# Reshaping a nanobody against an archaeal OB domain

The surface this nanobody covers is mostly a face of β-strands, where nonpolar side chains and a glycine lie among arginines and acidic residues. It belongs to an OB domain-containing protein from Archaea.

Target sequence: MQNKHTRDQPKDERTKSILSDMKNHTNEKSDNNARQKVTDLLPNEVIHRVELVVLRRYPRRLVNSANYTGSLAAACGRDETGLVGIVLWGEQVNRVKAGDVIRIENGWCRSRDGEIIVSTGRNGSLMILDR

Starting nanobody: EVQLLESGGGEVQPGGSLRLSCAASGFTVSQNFMSWYRQAPGKQREWVSTILFSAFIEYAESVKGRFTISRDNAKNTLYLQMSSLRAEDTAVYYCAKTDFILRRSGLRTEIYWGQGTLVTVKP

Co-folded model of the target and the binder:
């Protein structure tokens, strides 16, 4: 086998520690709305709270449509249960980078070609929990 | 165990087409970052294309419009359809799986490679 393991990214001990804590303690009663896991998300429903590591951020696109004018970027993220597509709008495109841990509250879940995609939607919020 | 088995390489005339295949085992292609890379003689290995989900497909500028990455989830197989081939496309092509591993030190990348398949575009 010619496969070779490479460790080519900078280390971020805080990010690793936070994600480990998320796996062990994210279901704590400290807020009465436990975070949803990627596998719990349902298409065409509100996302109350999801927390994701951003794995890759794709190049921005400018959009001018009936429902939205501004920047848009696709991204991919994950939690301990799976991968999910992410849509970033406007200033989120400038703020969110690969490696970030983000929280989306009151967002929107959609399905496209059998794949789950999340965003803040119209009324949701995005917070960067760790960088 | 992760295995990536490329096939479909060969000799082709300029302007011709080939389809490369990468049969995967030990993991699910649709749940992973899957890529093609290539290495011409005497050159560094270079990225060609990546697919994750049907909406997240990227190509190197040098192959845009000529190469198409795709997958067949039922067969757990990744493809690279190459068309309008040129002499500079001559290379060994590698299938690759990228793992993202979350550690206290941050997000780490591990890459699993296939053995490669040779594509030769005749002058």

All structures here, and all verdicts on binding, are computed rather than measured. Residues are numbered sequentially along each chain, without an antibody numbering scheme. Each mutant is made from, and compared with, the incumbent, meaning the best design so far.

## F56I/G106Y

I'm tempted to drop F56I/G106Y. Would that mean missing a better binder?

No, drop it; predicted binding declines. In CDR2, the binder's F56 lies against target Y58, A74 and G85, while G106 in CDR3 has no lasting partner. The mutant cannot be placed reliably. Isoleucine may cover this patch less well than a flat ring, but the added tyrosine could also be responsible.

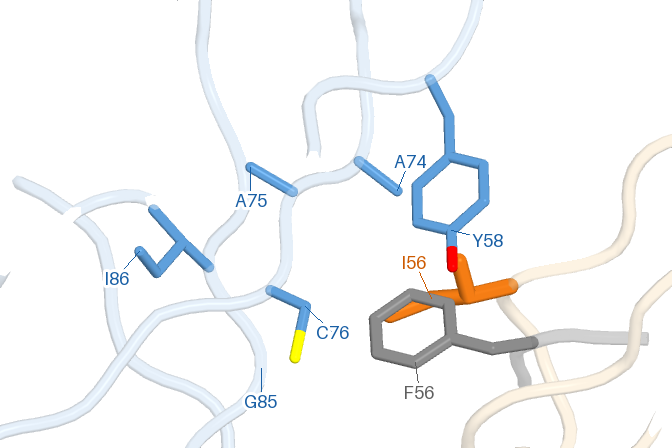
F56I beside target Y58, A74 and G85, with the old side chain gray, the new one orange and target residues blue. Dashes in these pictures mark polar contacts in a single prediction; some don't hold up in repeat predictions, and the text doesn't count them.

## L52P/S54I

Which better describes L52P/S54I: a stronger binder than the incumbent, or a weaker one?

A stronger one, by prediction, and it becomes the incumbent. Binder P52 keeps leucine's contact with target C76. Binder I54 gives up serine's hydrogen bond to target D113, but retains the backbone bond to E115 and now packs against that residue too.

The pose shifts, bringing binder F56 onto target C76 and binder L102 onto target G99. The extra packing may outweigh the lost bond, though neither swap can be credited alone.

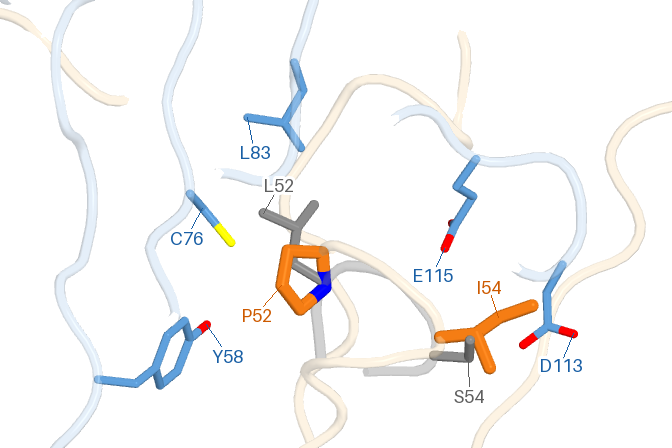
L52P and S54I near target C76, D113 and E115.

## F53L

Would F53L leave the nanobody binding any differently from the incumbent?

Yes, it is predicted to bind far more weakly. The binder's F53 spans target C76, L83, V84, G85 and E115, and with leucine there, no dependable pose emerges. Leucine is still hydrophobic, so the site probably needs the breadth and flatness of the ring.

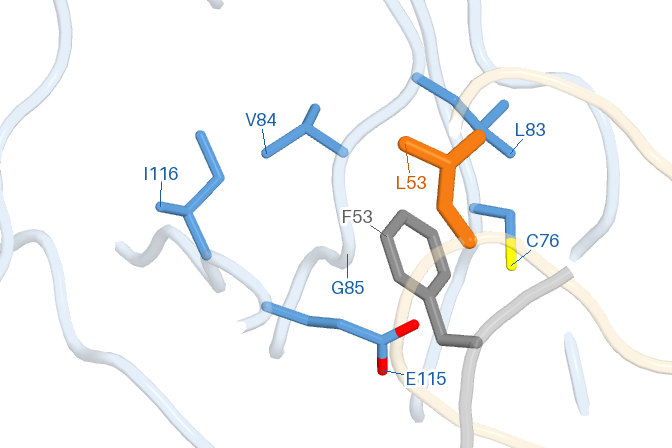
F53L laid onto the incumbent's pose, by target C76, L83, V84 and G85.

## F53S

Would leaving F53S off the panel cost us a better binder?

No; predicted binding falls steeply, and the mutant's position is uncertain. Serine offers a small hydroxyl where the ring meets target C76, L83 and V84, and likely leaves that nonpolar patch uncovered.

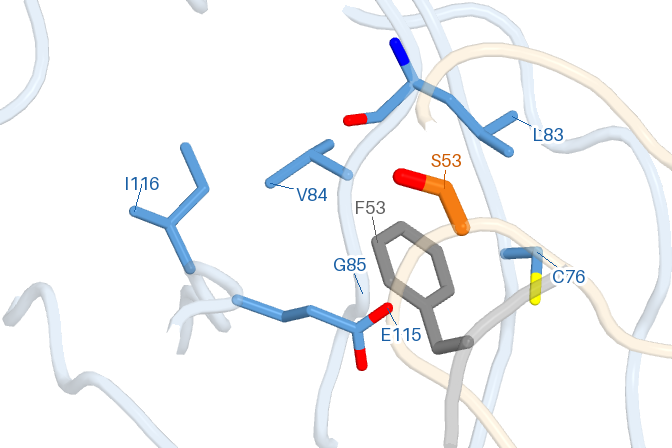
F53S overlaid on the incumbent's pose, near target C76, L83 and V84.

## N32R/L107Y/T109N

Is N32R/L107Y/T109N a stronger binder than the incumbent, or a weaker one?

A much weaker one in the prediction. In the incumbent, L107 rests on target L55 and G99, binder N32 only grazes target L83, and binder T109 makes no persistent contact. Tyrosine might crowd the leucine's site, or arginine might be unwelcome on a face with arginines of its own. With three swaps and no trustworthy pose, the cause stays open.

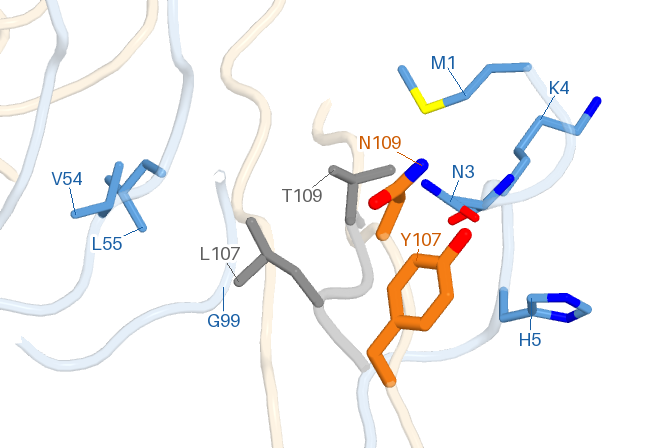
L107Y and T109N laid onto the incumbent's pose, with target H5, L55 and G99.

## F53A/Y112L

Does F53A/Y112L change how well the nanobody binds?

Yes, computed binding is far weaker, with no clear docking position. Alanine removes the binder's F53 ring, and leucine cannot reproduce a tyrosine side chain's hydrogen bonding where binder Y112 bonds to target R7. The single swaps at binder position 53 suggest that losing that ring could be enough.

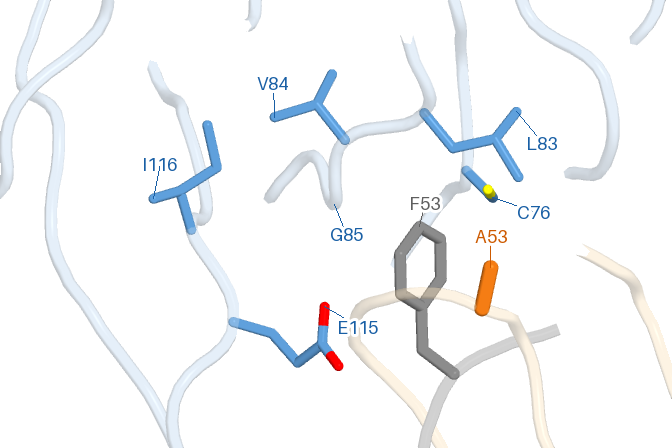
F53A with target C76, L83, V84 and G85.

## F33V/F53L/A55L

Suppose I discard F33V/F53L/A55L. Am I missing a better binder?

No, it is expected to bind far worse, and it cannot be placed with confidence. Valine shortens binder F33, which touches target L55, R56, C76 and L83. Leucine enlarges binder A55, which just brushes target R112 and E115. Since F53L is already very damaging alone, we learn little about its companions.

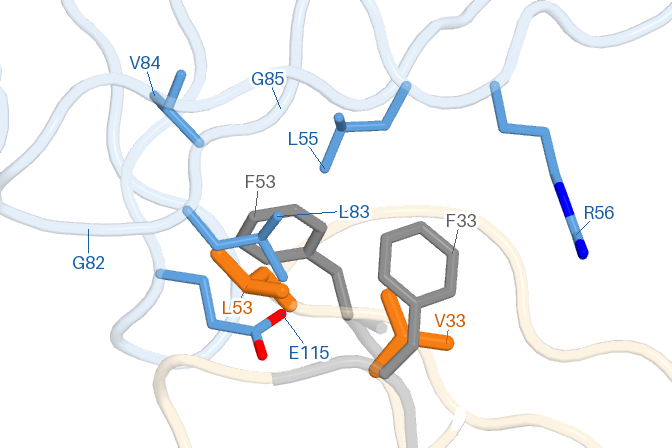
F33V and F53L overlaid on the incumbent's pose, among target L55, R56, L83 and V84.

## F56I/L107R

Stronger or weaker than the incumbent: which fits F56I/L107R?

Far weaker, as modelled, and without a reliable pose. The incumbent's F56 covers target Y58, A74, A75, C76 and G85, and its L107 meets target L55 and G99. This mutant removes a ring from one patch and brings charge to the other. Either could hurt, and neither is tested alone.

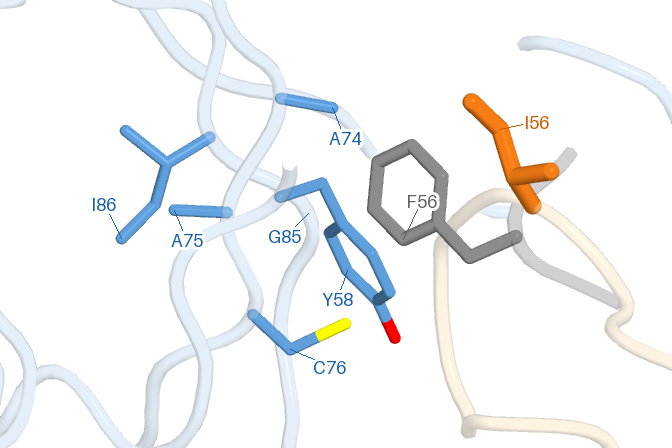
F56I laid onto the incumbent's pose, against target Y58, A74 and C76.

## F33E/A55W/Y112W

Would F33E/A55W/Y112W bind any differently from the incumbent?

Yes, far more strongly by prediction, and all three swaps carry forward. Where alanine hardly reaches the target, binder W55 spreads over target A74, G85, V87, R112 and I117. Binder E33 gives up phenylalanine's packing on target L55, C76 and L83, and forms a salt bridge with R56 and a hydrogen bond to Y58. Binder W112 loses tyrosine's bond to target R7 and finds no steady replacement.

As the pose shifts, binder P52 moves from target C76 to Y58, and binder F100 gains target R56. Binder F53 and F56 release target E115 and C76, respectively. The broad indole at 55 and the new charge pair plausibly drive the gain, but their shares are unknown.

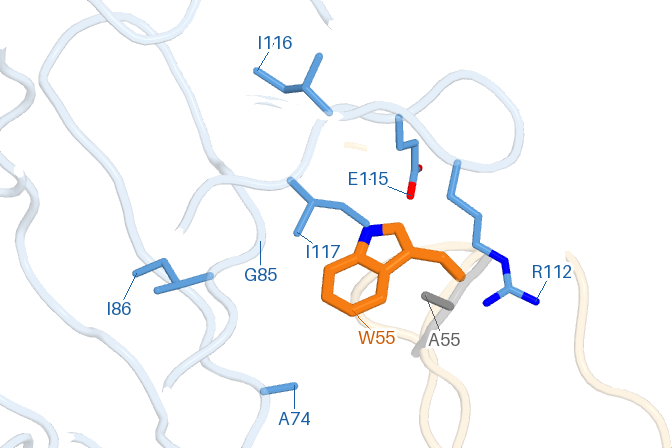
A55W among target A74, G85, R112 and I117.

## I54V

I'm inclined to skip I54V. Would I pass over a better binder?

Yes, keep it; predicted binding improves, making this the incumbent. Like isoleucine, valine lies against target D113 and E115 and makes the backbone hydrogen bond to E115. These unchanged contacts do not explain the gain.

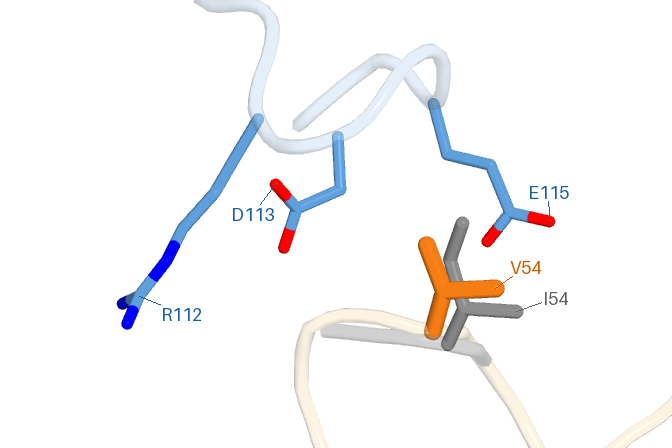
I54V beside target R112, D113 and E115.

## F100L

Which describes F100L, a stronger binder or a weaker one?

A far weaker one, as computed. Leucine in this CDR3 position still touches target L55 and R56. Elsewhere, binder F56 gains target R61 and binder F53 loses target L83. Those changes hardly account for so large a drop; perhaps a ring covers the leucine and the long arginine side chain more fully.

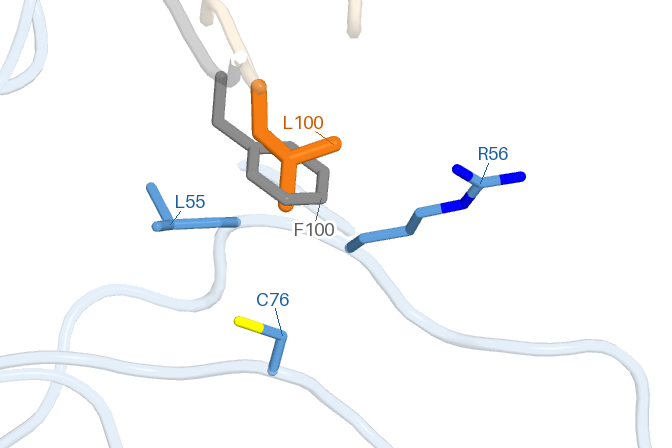
F100L with target L55, R56 and C76.

## F100Y/R103Q/G106H

Would F100Y/R103Q/G106H make any difference to binding?

Yes, predicted binding is much weaker, and no convincing pose appears. Binder R103 only skims target D12 and R14, and binder G106 has no regular partner. Suspicion therefore falls on altering F100, the binder's contact with target L55 and R56, though this mutant cannot separate the three.

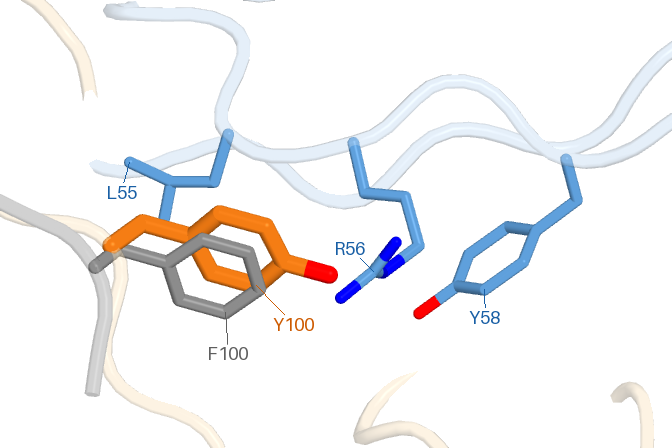
F100Y laid onto the incumbent's pose, near target L55, R56 and Y58.

## E33F/V54S/W55F

If I drop E33F/V54S/W55F, do I lose a better binder?

No; modelled binding declines, and the pose shifts. Binder F33 recovers its packing on target L55, C76 and L83 but forfeits the R56 salt bridge and Y58 hydrogen bond. Binder S54 trades valine's packing for another hydrogen bond to target E115.

Binder F55 reaches target R112, E115 and I117, but misses A74, G85 and V87, which tryptophan covers. The smaller ring and missing charge pair are plausible costs, though neither is isolated.

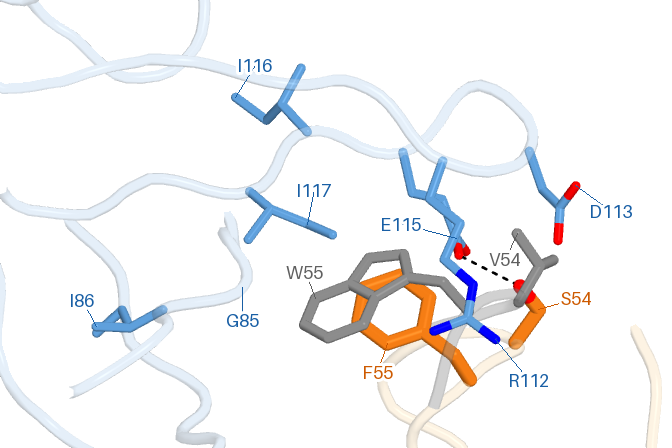
V54S and W55F near target R112, D113, E115 and I117.

## F100Y

Is F100Y alone a stronger or a weaker binder than the incumbent?

A far weaker one by prediction, with no secure placement. One added hydroxyl suffices, perhaps because it crowds the contact with target L55 and R56 or is buried without a partner. Together with F100L, this suggests a need for a ring that is entirely nonpolar.

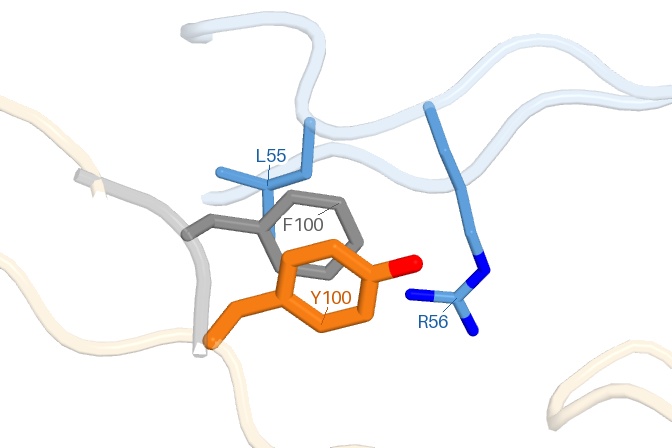
F100Y beside target L55 and R56.

## R103K

Would R103K leave binding any different?

No, predicted binding is essentially the same, so the incumbent stays. Arginine makes only glancing contact with target D12 and R14, whereas lysine, in a shifted pose, has a backbone hydrogen bond to R14. The swap preserves charge, and the new bond brings no evident advantage.

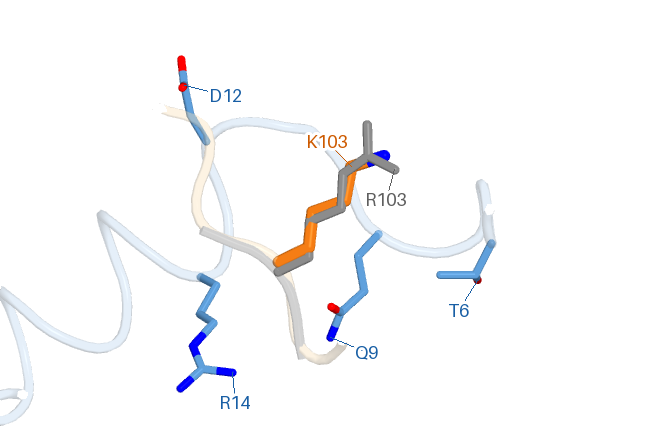
R103K near target Q9, D12 and R14.

## V54S/W55L

I'm tempted to cut V54S/W55L. Would a better binder go with it?

No, predicted binding drops sharply. Of tryptophan's partners, leucine keeps only target I117. Binder S54 still touches target D113 and adds a hydrogen bond to E115 alongside the backbone one. The pose shifts, with binder F56 meeting target L72 and binder F53 leaving target C76, L83 and V84. Losing the indole may unseat the neighbouring part of CDR2, although serine could contribute.

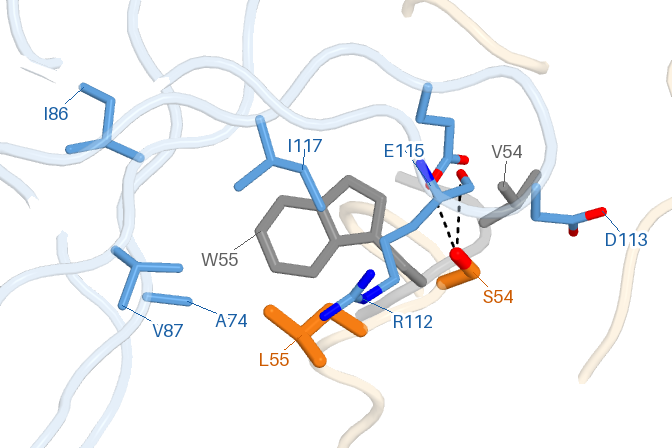
V54S and W55L with target V87, D113, E115 and I117.

## F33E/L52P/S54V/A55W/Y112W

The best design overall is the I54V mutant, which differs from the start by these five swaps and is predicted to bind far better, with a confidently modelled interface.

Its sequence: EVQLLESGGGEVQPGGSLRLSCAASGFTVSQNEMSWYRQAPGKQREWVSTIPFVWFIEYAESVKGRFTISRDNAKNTLYLQMSSLRAEDTAVYYCAKTDFILRRSGLRTEIWWGQGTLVTVKP

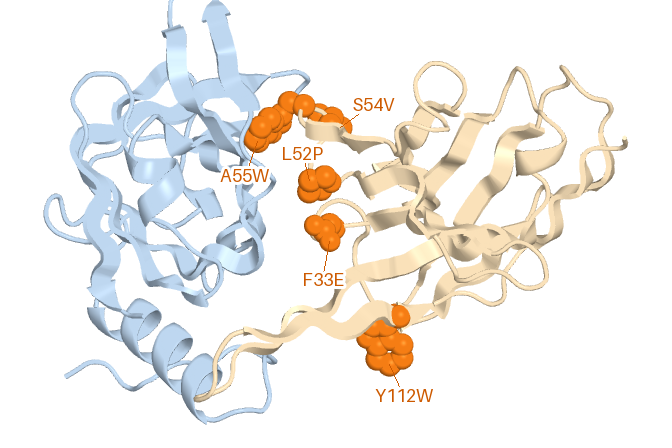
The whole final complex, target pale blue and binder pale orange, with side chains that differ from the start as orange spheres.

## What this target wants

The predictions favor an aromatic CDR2 lying across the strands: binder F53 on target C76 and L83 to G85, binder W55 reaching target A74, V87 and I117, and binder F56 against target Y58. In CDR3, they favor phenylalanine at 100, over target L55 and R56. Single swaps support binder F53 and F100, and valine over isoleucine at 54. The evidence for binder E33, P52, W55, F56 and L107 comes only from combined swaps.

Around this core, the favored design pairs charges: binder E33 with target R56, binder E58 with target R61, and binder R71 with target E115. Binder position 103 accepts arginine or lysine. On these predictions, avoid removing the binder's ring at 53 or putting leucine or tyrosine at 100, and be wary of smaller side chains at 55 and 56 or bulkier, more polar ones at 107.